# Fitting a nanobody to a helical face of a DUF2281 protein

A surface that mixes charged and oily side chains poses an awkward chemical problem. A binder can profit from covering the hydrocarbon, but any polar group it buries along the way loses water and needs a new partner. The largely helical site on this target, a DUF2281 domain-containing protein from Chloroflexota, is such a surface, with leucine, isoleucine and methionine interspersed among acids, bases and amides.

Target sequence: MAVAQPSVMFYEILDFLASLPTPEQIIAFKPSETLDQRLYYLLDQNQHDALTDEERSELDEFLRMNHFMNMLKIRMREKLAAS

Starting nanobody (VHH): EVQLVESGGGLVQAGDSLRLSCTASGRTLGILAMAWFRQAPGKEREFVSVISRVDGSTDYADSVRGRFSISADSAKNTVYLQMNSLKPEDTAVYYCAVSNDFLLDVVRSPLAIDHWGQGTQVTVSS

Here is the predicted structure of the unmutated complex.
């Protein structure tokens, strides 16, 4: 049984969190410009129904990772508002 | 460095229509949803409408459903809000908002918003 390789974005997020960021740093997190450009390409291919199976899996992973970081940012904003 | 510039606000009478626009500039490639919120005097900022950059799906607050319509022009990084049948209770500052999330149920929360515009005033007189 093969385990899918984590995306580059997964490792960027992992490394970022391992640096023990503050709530403010978490809210300010942005993926690299290279990953943003890759996401833009995948979204454009999706709109034209032109994704390969591998590219669809990659897009889905990007979307999951963006959602994960957004949920973390929401928690940080709640924490800062309560203080 | 995302910058959002709203336009189209103004003073109108009940029953009139108004169209707001918002253009995003800077590092816009990571934006997955564009939304409108509004804040009336003395009230909390509330969700109005959202459109997904992933699949073009839309959602609306119940108070505006059927009267307001959101659309986007991807080539210009611009989102529009067409507001028809305006009522005095629609009076508010309207804010353009963008999110790195694509789930519309999540982006309805101000806490899910990554960048806000400065706002444009809409005033509806009776």
């Amino acid at each position: 049984m093969a385990v899918a390789q984590p995306s580059v974005m997964f490792y960027e997020i992992l490394d970022f969190l391992a640096s023990l960021p503050t709530p403010e740093q978490i809210i300010a997190f942005k993926p690299s410009e290279t990953l943003d450009q890759r996401l833009y390409y995948l979204l454009d291919q999706n709109q034209h129904d032109a994704l390969t199976d591998e590219e669809r899996s990659e897009l889905d992973e990007f979307l999951r990772m963006n959602h994960f970081m957004n949920m973390l940012k929401i928690r940080m904003r709640e924490k800062l508002a309560a203080s | 460095e995302v910058q959002l510039v709203e336009s189209g606000g103004g003073l109108v009478q009940a029953g009139d229509s108004l169209r707001l626009s918002c253009t995003a500039s800077g590092r816009t490639l990571g934006i997955l949803a564009m939304a409108w919120f509004r804040q009336a005097p003395g009230k909390e900022r509330e969700f109005v409408s959202v459109i997904s950059r992933v699949d073009g799906s839309t959602d609306y607050a119940d108070s505006v459903r059927g009267r307001f319509s959101i659309s986007a022009d991807s080539a210009k990084n611009t989102v529009y809000l067409q507001m028809n049948s305006l009522k005095p209770e629609d009076t508010a500052v309207y804010y353009c908002a963008v999110s790195n999330d694509f789930l519309l149920d999540v982006v309805r929360s101000p806490l899910a918003i990554d960048h806000w515009g400065q706002g444009t005033q809409v005033t509806v007189s009776s």

All structures and effects on binding described here were computed, not measured. Residues are numbered sequentially along each chain, without an antibody numbering scheme.

In the starting model, the binder's CDR1 loop placed R27 and L29 against the target stretch from K30 to Y40. V54 in CDR2 met target L43 and L63, while CDR3 followed the target from L63 to E78. Each mutant was built on the best design so far, the current lead, and compared with it.

## 1. D101N and V106I

The CDR3 edits D101N and V106I came out behind the starting design in the prediction. Binder D101 had rested against target H67 and N70 and hydrogen-bonded to both, whereas asparagine only leaned on N70. Binder V106 had sat against target M71, but the larger isoleucine merely grazed that area.

The backbone of binder N100 gained a hydrogen bond to target N70, and binder L32 lost touch with target N66. A looser fit probably explained the setback, though neither edit could be blamed alone.

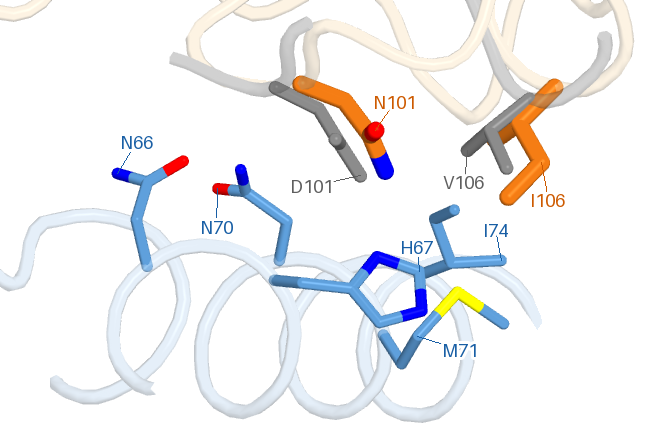
D101N and V106I near target H67, N70 and M71, with old side chains in gray, new ones in orange and target residues in blue. Here and below, any dashes link polar atoms that lie close in one sampled model; a bond that most other predictions lack is treated as absent in the text.

## 2. D101Q and A112W

Pairing D101Q with A112W, also in CDR3, was predicted to destabilize the complex. The mutant could not be placed reliably, so its contacts were unknown. Glutamine altered the binder's hydrogen-bonding partner for target H67 and N70, while tryptophan put a bulky ring where a methyl group had met target I74. Either might have disturbed the fit, and the starting design remained the current lead.

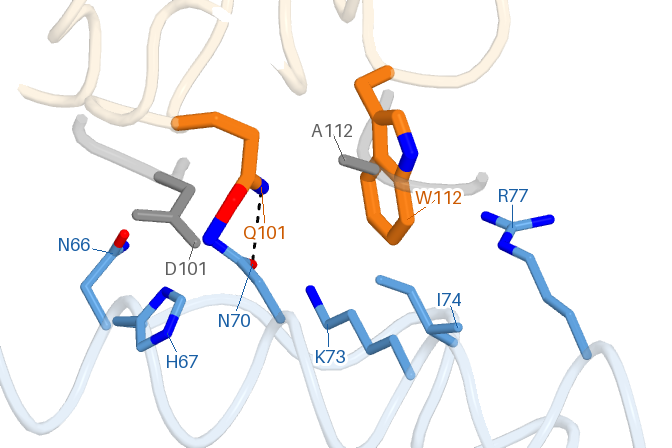
D101Q and A112W with target residues including H67, N70 and I74.

## 3. R27E and I113W

With R27E in CDR1 and I113W in CDR3, the prediction put the mutant far behind. Binder R27 had lain along target K30 and E33, hydrogen-bonded to the P31 backbone and formed a salt bridge with D36. Binder I113 had used its backbone to bond with target R77.

No trustworthy arrangement emerged for the mutant. Repulsion between the new glutamate and the target's acids was a plausible cause, although the tryptophan may have contributed.

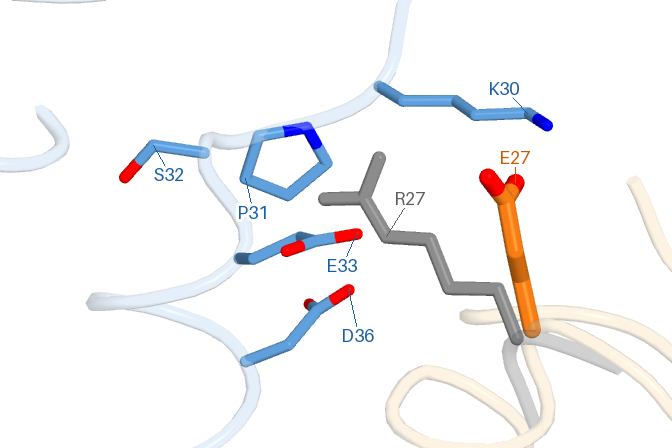
R27E laid onto the earlier design's pose, beside target K30, P31, E33 and D36.

## 4. F102P

The single CDR3 edit F102P was predicted to stabilize the complex, and this mutant became the current lead. Phenylalanine had contacted target L63, and proline reached both L63 and H67. Elsewhere, binder L32 settled against target L39.

Proline offers a compact nonpolar ring and restricts the backbone. It may have held the loop in a shape that suited the helix, allowing a smaller residue to fit more closely.

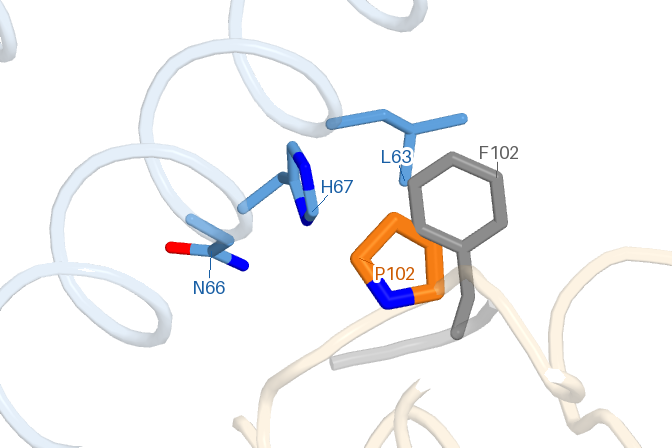
F102P beside target L63, N66 and H67.

## 5. L29G and S99D

Combining L29G in CDR1 with S99D in CDR3 left the mutant far behind in the prediction. Binder L29 had covered target D36, Q37 and Y40. Glycine, with no side chain, offered only a backbone hydrogen bond to D36, as did neighbouring binder G30. Binder R27 lost its contact with target K30 and its salt bridge to D36, while binder L32 traded target L39 for L43 and L63.

Binder position 99 skimmed target N70 both before and after. The contacts therefore pointed toward a disrupted CDR1, without excluding a cost from the new aspartate.

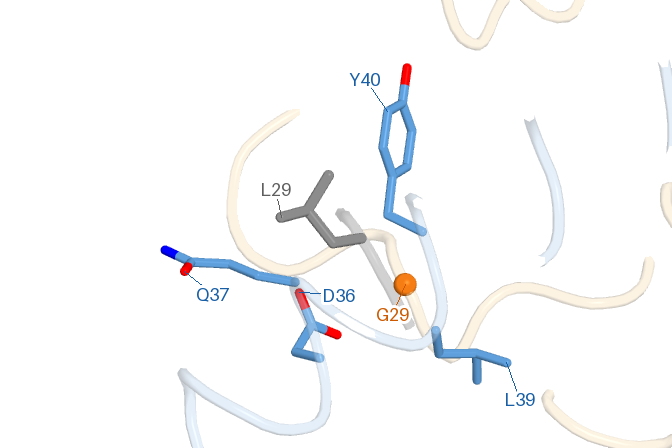
L29G with target D36, Q37, L39 and Y40.

## 6. L29K and A33S

The CDR1 edits L29K and A33S came out ahead in the prediction and joined P102 in the current lead. Lysine preserved leucine's contacts with target D36, Q37 and Y40, while binder position 33 had no lasting contact as either alanine or serine. Binder R27 gained a salt bridge to target E33 and lost a hydrogen bond to the target S32 backbone. Binder L32 picked up target L43.

Lysine's hydrocarbon stem can stand in for leucine, and its positive tip may have suited the acidic surroundings. An indirect benefit from serine was also possible.

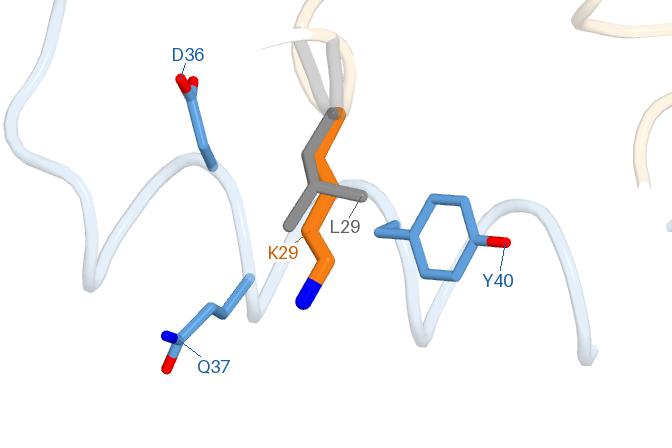
L29K beside target D36, Q37 and Y40.

## 7. N100F and L111G

A large destabilization was predicted for N100F with L111G, both in CDR3. Binder N100 had only brushed target N66, but binder L111 had nestled against target I74, R77 and E78, with its backbone hydrogen-bonded to R77.

The mutant's position on the target was uncertain. Glycine removed the leucine's contact surface and probably loosened the loop, although the added phenylalanine could also have interfered.

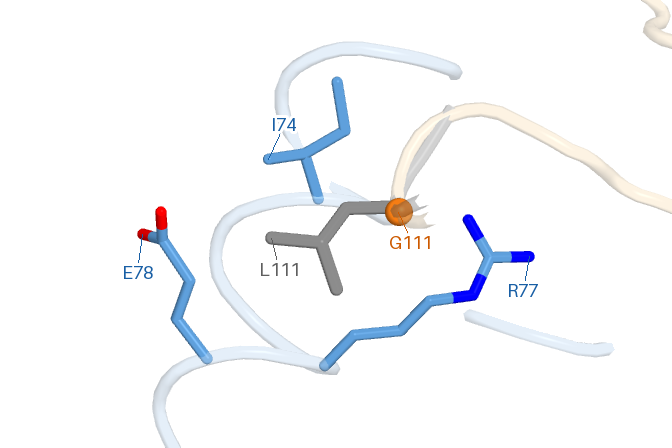
L111G superimposed on the earlier design's pose, with target I74, R77 and E78.

## 8. R27T

On its own, R27T fell far behind the current lead in the prediction. The CDR1 arginine had formed salt bridges with target E33 and D36, touched K30 and bonded to the P31 backbone. Threonine held no consistent contact, and binder L32 also lost target L39.

This mutant isolated the importance of position 27. A short, neutral side chain apparently lacked the reach and charge to engage the acidic patch.

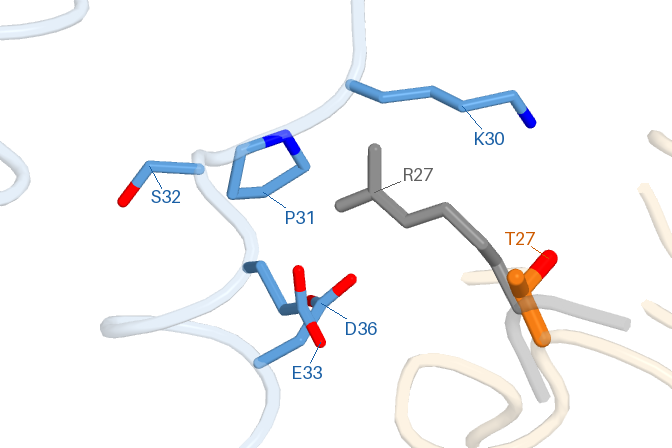
R27T alongside target K30, P31, S32, E33 and D36.

## 9. S99D and P102L

Together, the CDR3 edits S99D and P102L were predicted to destabilize the complex severely. Binder S99 had been at the fringe of target N70, and binder P102 had fitted against target L63 and H67. The new model was too uncertain to show what replaced those contacts.

Leucine may have relaxed a useful backbone constraint. However, S99D had now appeared in two poorly performing mutants, so the added charge was also a suspect.

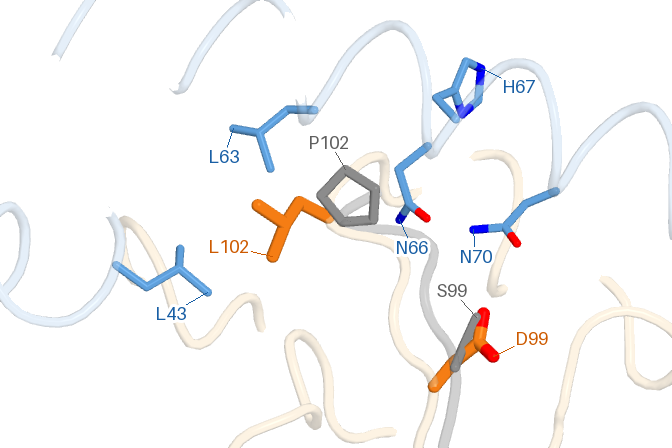
P102L and S99D with target residues including L63, H67 and N70.

## 10. L111V and D114R

The mutant carrying L111V and D114R in CDR3 came out far behind in the prediction, with no dependable binding geometry. Valine shortened the side chain that had reached target I74, R77 and E78. Arginine reversed the charge of binder D114, which had formed salt bridges with target K73 and R77 in the starting model. Poorer packing and repulsion were both reasonable explanations, and this pair could not separate them.

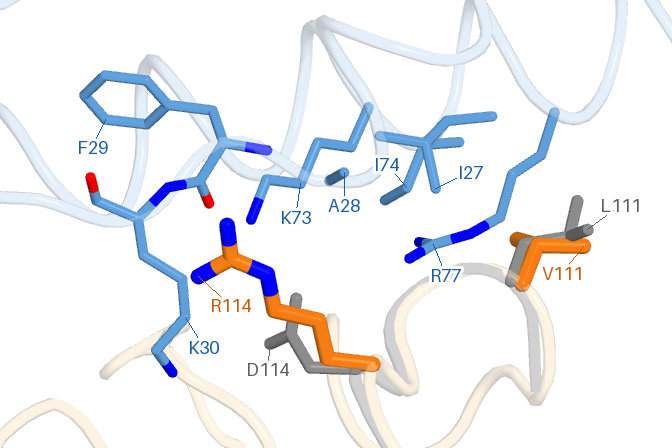
L111V and D114R laid onto the earlier design's pose, with target residues including K73, I74 and R77.

## 11. G30N and D101N

G30N in CDR1 and D101N in CDR3 finished about level in the prediction, so the current lead stayed. Binder N30 rested on target D36, which glycine had scarcely reached. Binder N101 kept the hydrogen bonds to target H67 and N70, though it no longer pressed against H67.

Target N70 gained hydrogen bonds from binder S99, N100 and the A112 backbone. In exchange, binder R27 lost target E33, and binder L32 lost target L39. These changes may have cancelled out. Unlike in the first mutant, asparagine held the polar network together, suggesting that its effect depended on its surroundings.

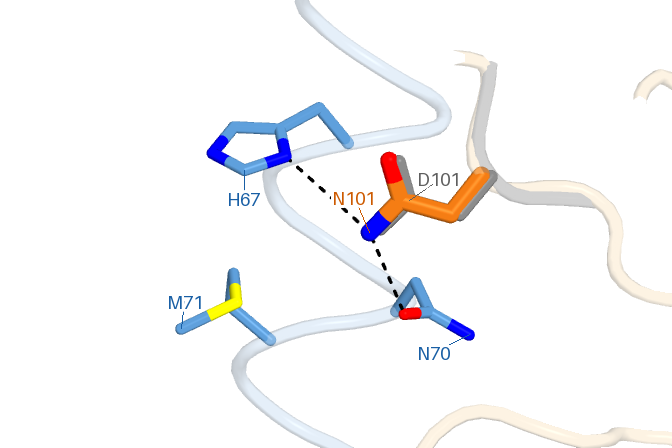
D101N beside target H67, N70 and M71.

## 12. D101E and L103R

The CDR3 pair D101E and L103R was predicted to stabilize the complex, and both edits were carried forward. Glutamate retained aspartate's close contacts and hydrogen bonds with target H67 and N70. Arginine lay against H67, as leucine had.

The visible gains were next door, where binder N100 met target N66, bonded to it through the backbone and hydrogen-bonded to target N70. Meanwhile, binder L32, A112 and I113 lost their respective links to target N66, I74 and R77. The loop may have settled more favourably around the polar residues, but neither edit could take sole credit.

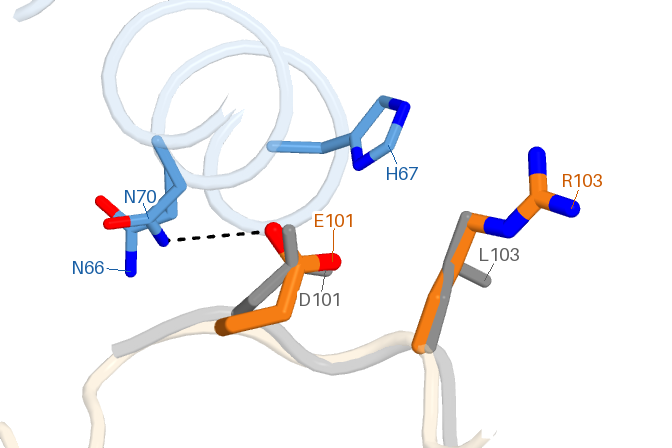
D101E and L103R with target N66, H67 and N70.

## 13. P102E

P102E put the mutant far behind the new current lead in the prediction. Glutamate kept proline's contact with target L63 but lost H67. Although binder R103 gained a hydrogen bond to that histidine, binder N100 no longer lay snugly against target N66, and binder L32 left target L43.

A flexible, charged residue was probably a poor substitute for a rigid ring beside the target's leucine, consistent with proline's earlier advantage over phenylalanine being partly one of shape.

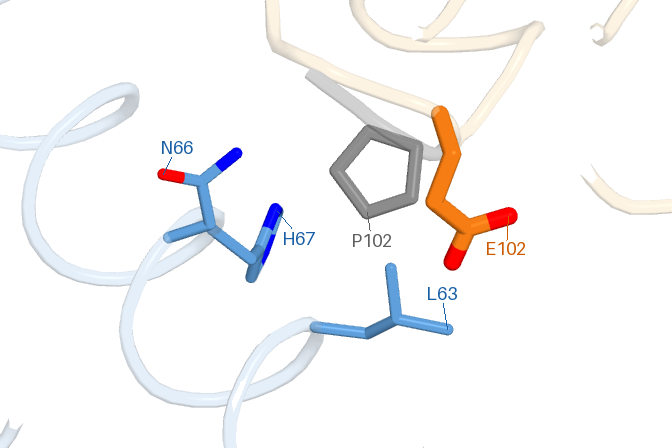
P102E near target L63, N66 and H67.

## 14. R27P and K29Y

Editing CDR1 with R27P and K29Y was predicted to destabilize the complex. Tyrosine maintained the contacts with target D36, Q37 and Y40. Proline only grazed target E33, giving up arginine's salt bridge to D36 and its hydrogen bond to the P31 backbone. Given the R27T result, losing arginine seemed the likelier cause, while tyrosine's own effect remained unresolved.

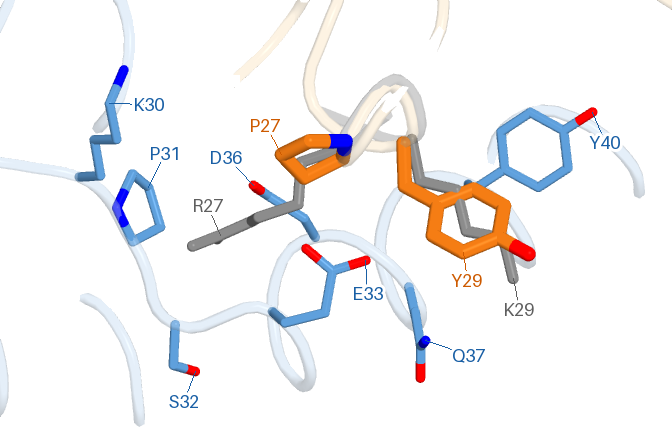
K29Y and R27P with target residues including P31, E33, D36 and Y40.

## 15. I113D

The CDR3 edit I113D came out behind in the prediction. Both residues made only marginal contact with target R77, so the new acid gained no salt bridge. Nearby, binder L111 lost its contact with target E78. Isoleucine may have helped support the loop, though the direct contacts explained little.

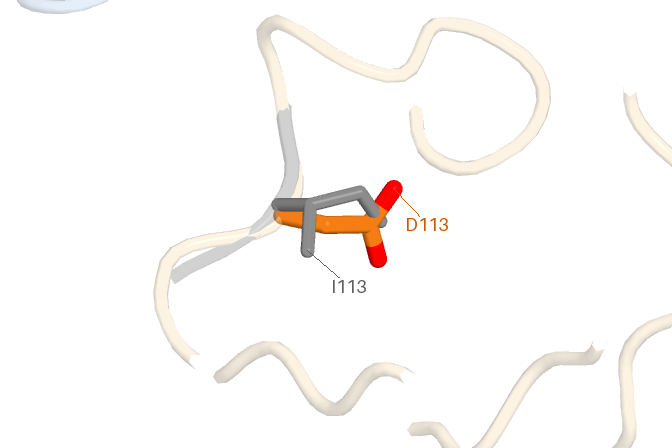
I113D, with no target residue close enough to be drawn.

## 16. L111K

L111K was predicted to destabilize the complex greatly. Leucine's contacts with target I74, R77 and E78 disappeared, along with its backbone hydrogen bond to R77. Lysine found no stable partner, and the binder adopted a different pose.

The same substitution had been accommodated at binder position 29, near target acids. Here a positive charge probably sat poorly beside target I74 and R77, despite the nearby E78.

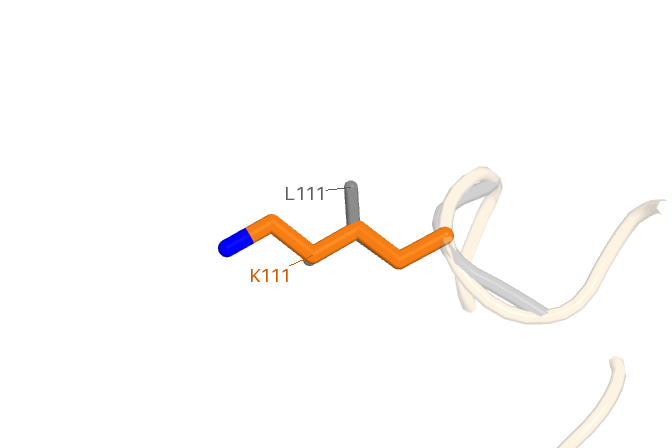
L111K with the old binder laid onto the new pose and no target residue near enough to be drawn.

## 17. L111M

L111M left predicted stability essentially unchanged, and the current lead was kept. Methionine preserved the contacts with target I74 and R77 and the backbone hydrogen bond, losing only E78. A nonpolar side chain of similar bulk appeared sufficient for this part of CDR3.

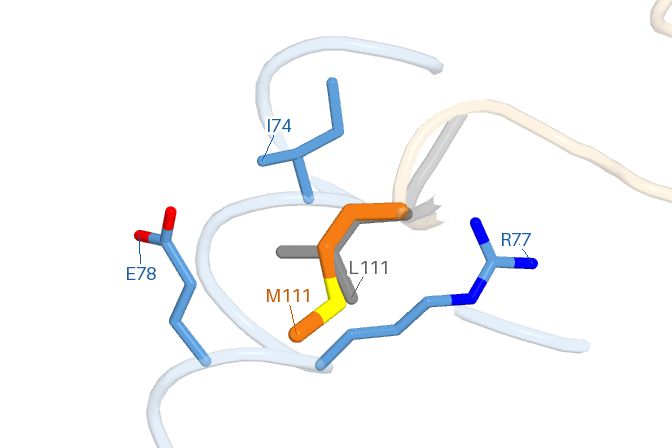
L111M beside target I74, R77 and E78.

## The final design

The best design was mutant 12, which carried L29K, A33S, D101E, F102P and L103R. It came out far ahead of the starting nanobody in the prediction, with a confidently modelled interface.

Final sequence: EVQLVESGGGLVQAGDSLRLSCTASGRTKGILSMAWFRQAPGKEREFVSVISRVDGSTDYADSVRGRFSISADSAKNTVYLQMNSLKPEDTAVYYCAVSNEPRLDVVRSPLAIDHWGQGTQVTVSS

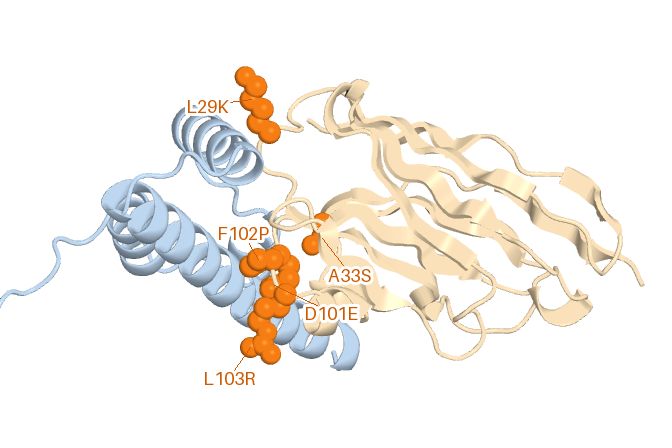
The whole final complex, with the target in pale blue, the binder in pale orange and side chains that differ from the start as orange spheres.

## What this target wants from a binder

At the acidic patch around target E33 and D36, the predictions favoured arginine at binder position 27. They also favoured a side chain at 29 long enough to lie across target D36, Q37 and Y40, with lysine in the best design.

In the middle of the site, they preferred proline at binder position 102, against target L63 and H67, and a hydrogen-bonding residue at 101 for target H67 and N70. Binder E101 and R103 were favoured as a pair. Farther along, binder position 111 suited leucine or methionine against target I74 and R77. Binder L32, V54 and V106 supplied further nonpolar contacts, though none was tested alone.

The clearest things to avoid, according to the predictions, were a short neutral residue at binder position 27, an acid at 102 or 113, and lysine at 111. Paired edits also cast doubt on glycine at 29 or 111, aspartate at 99 and charge reversal at 27 or 114.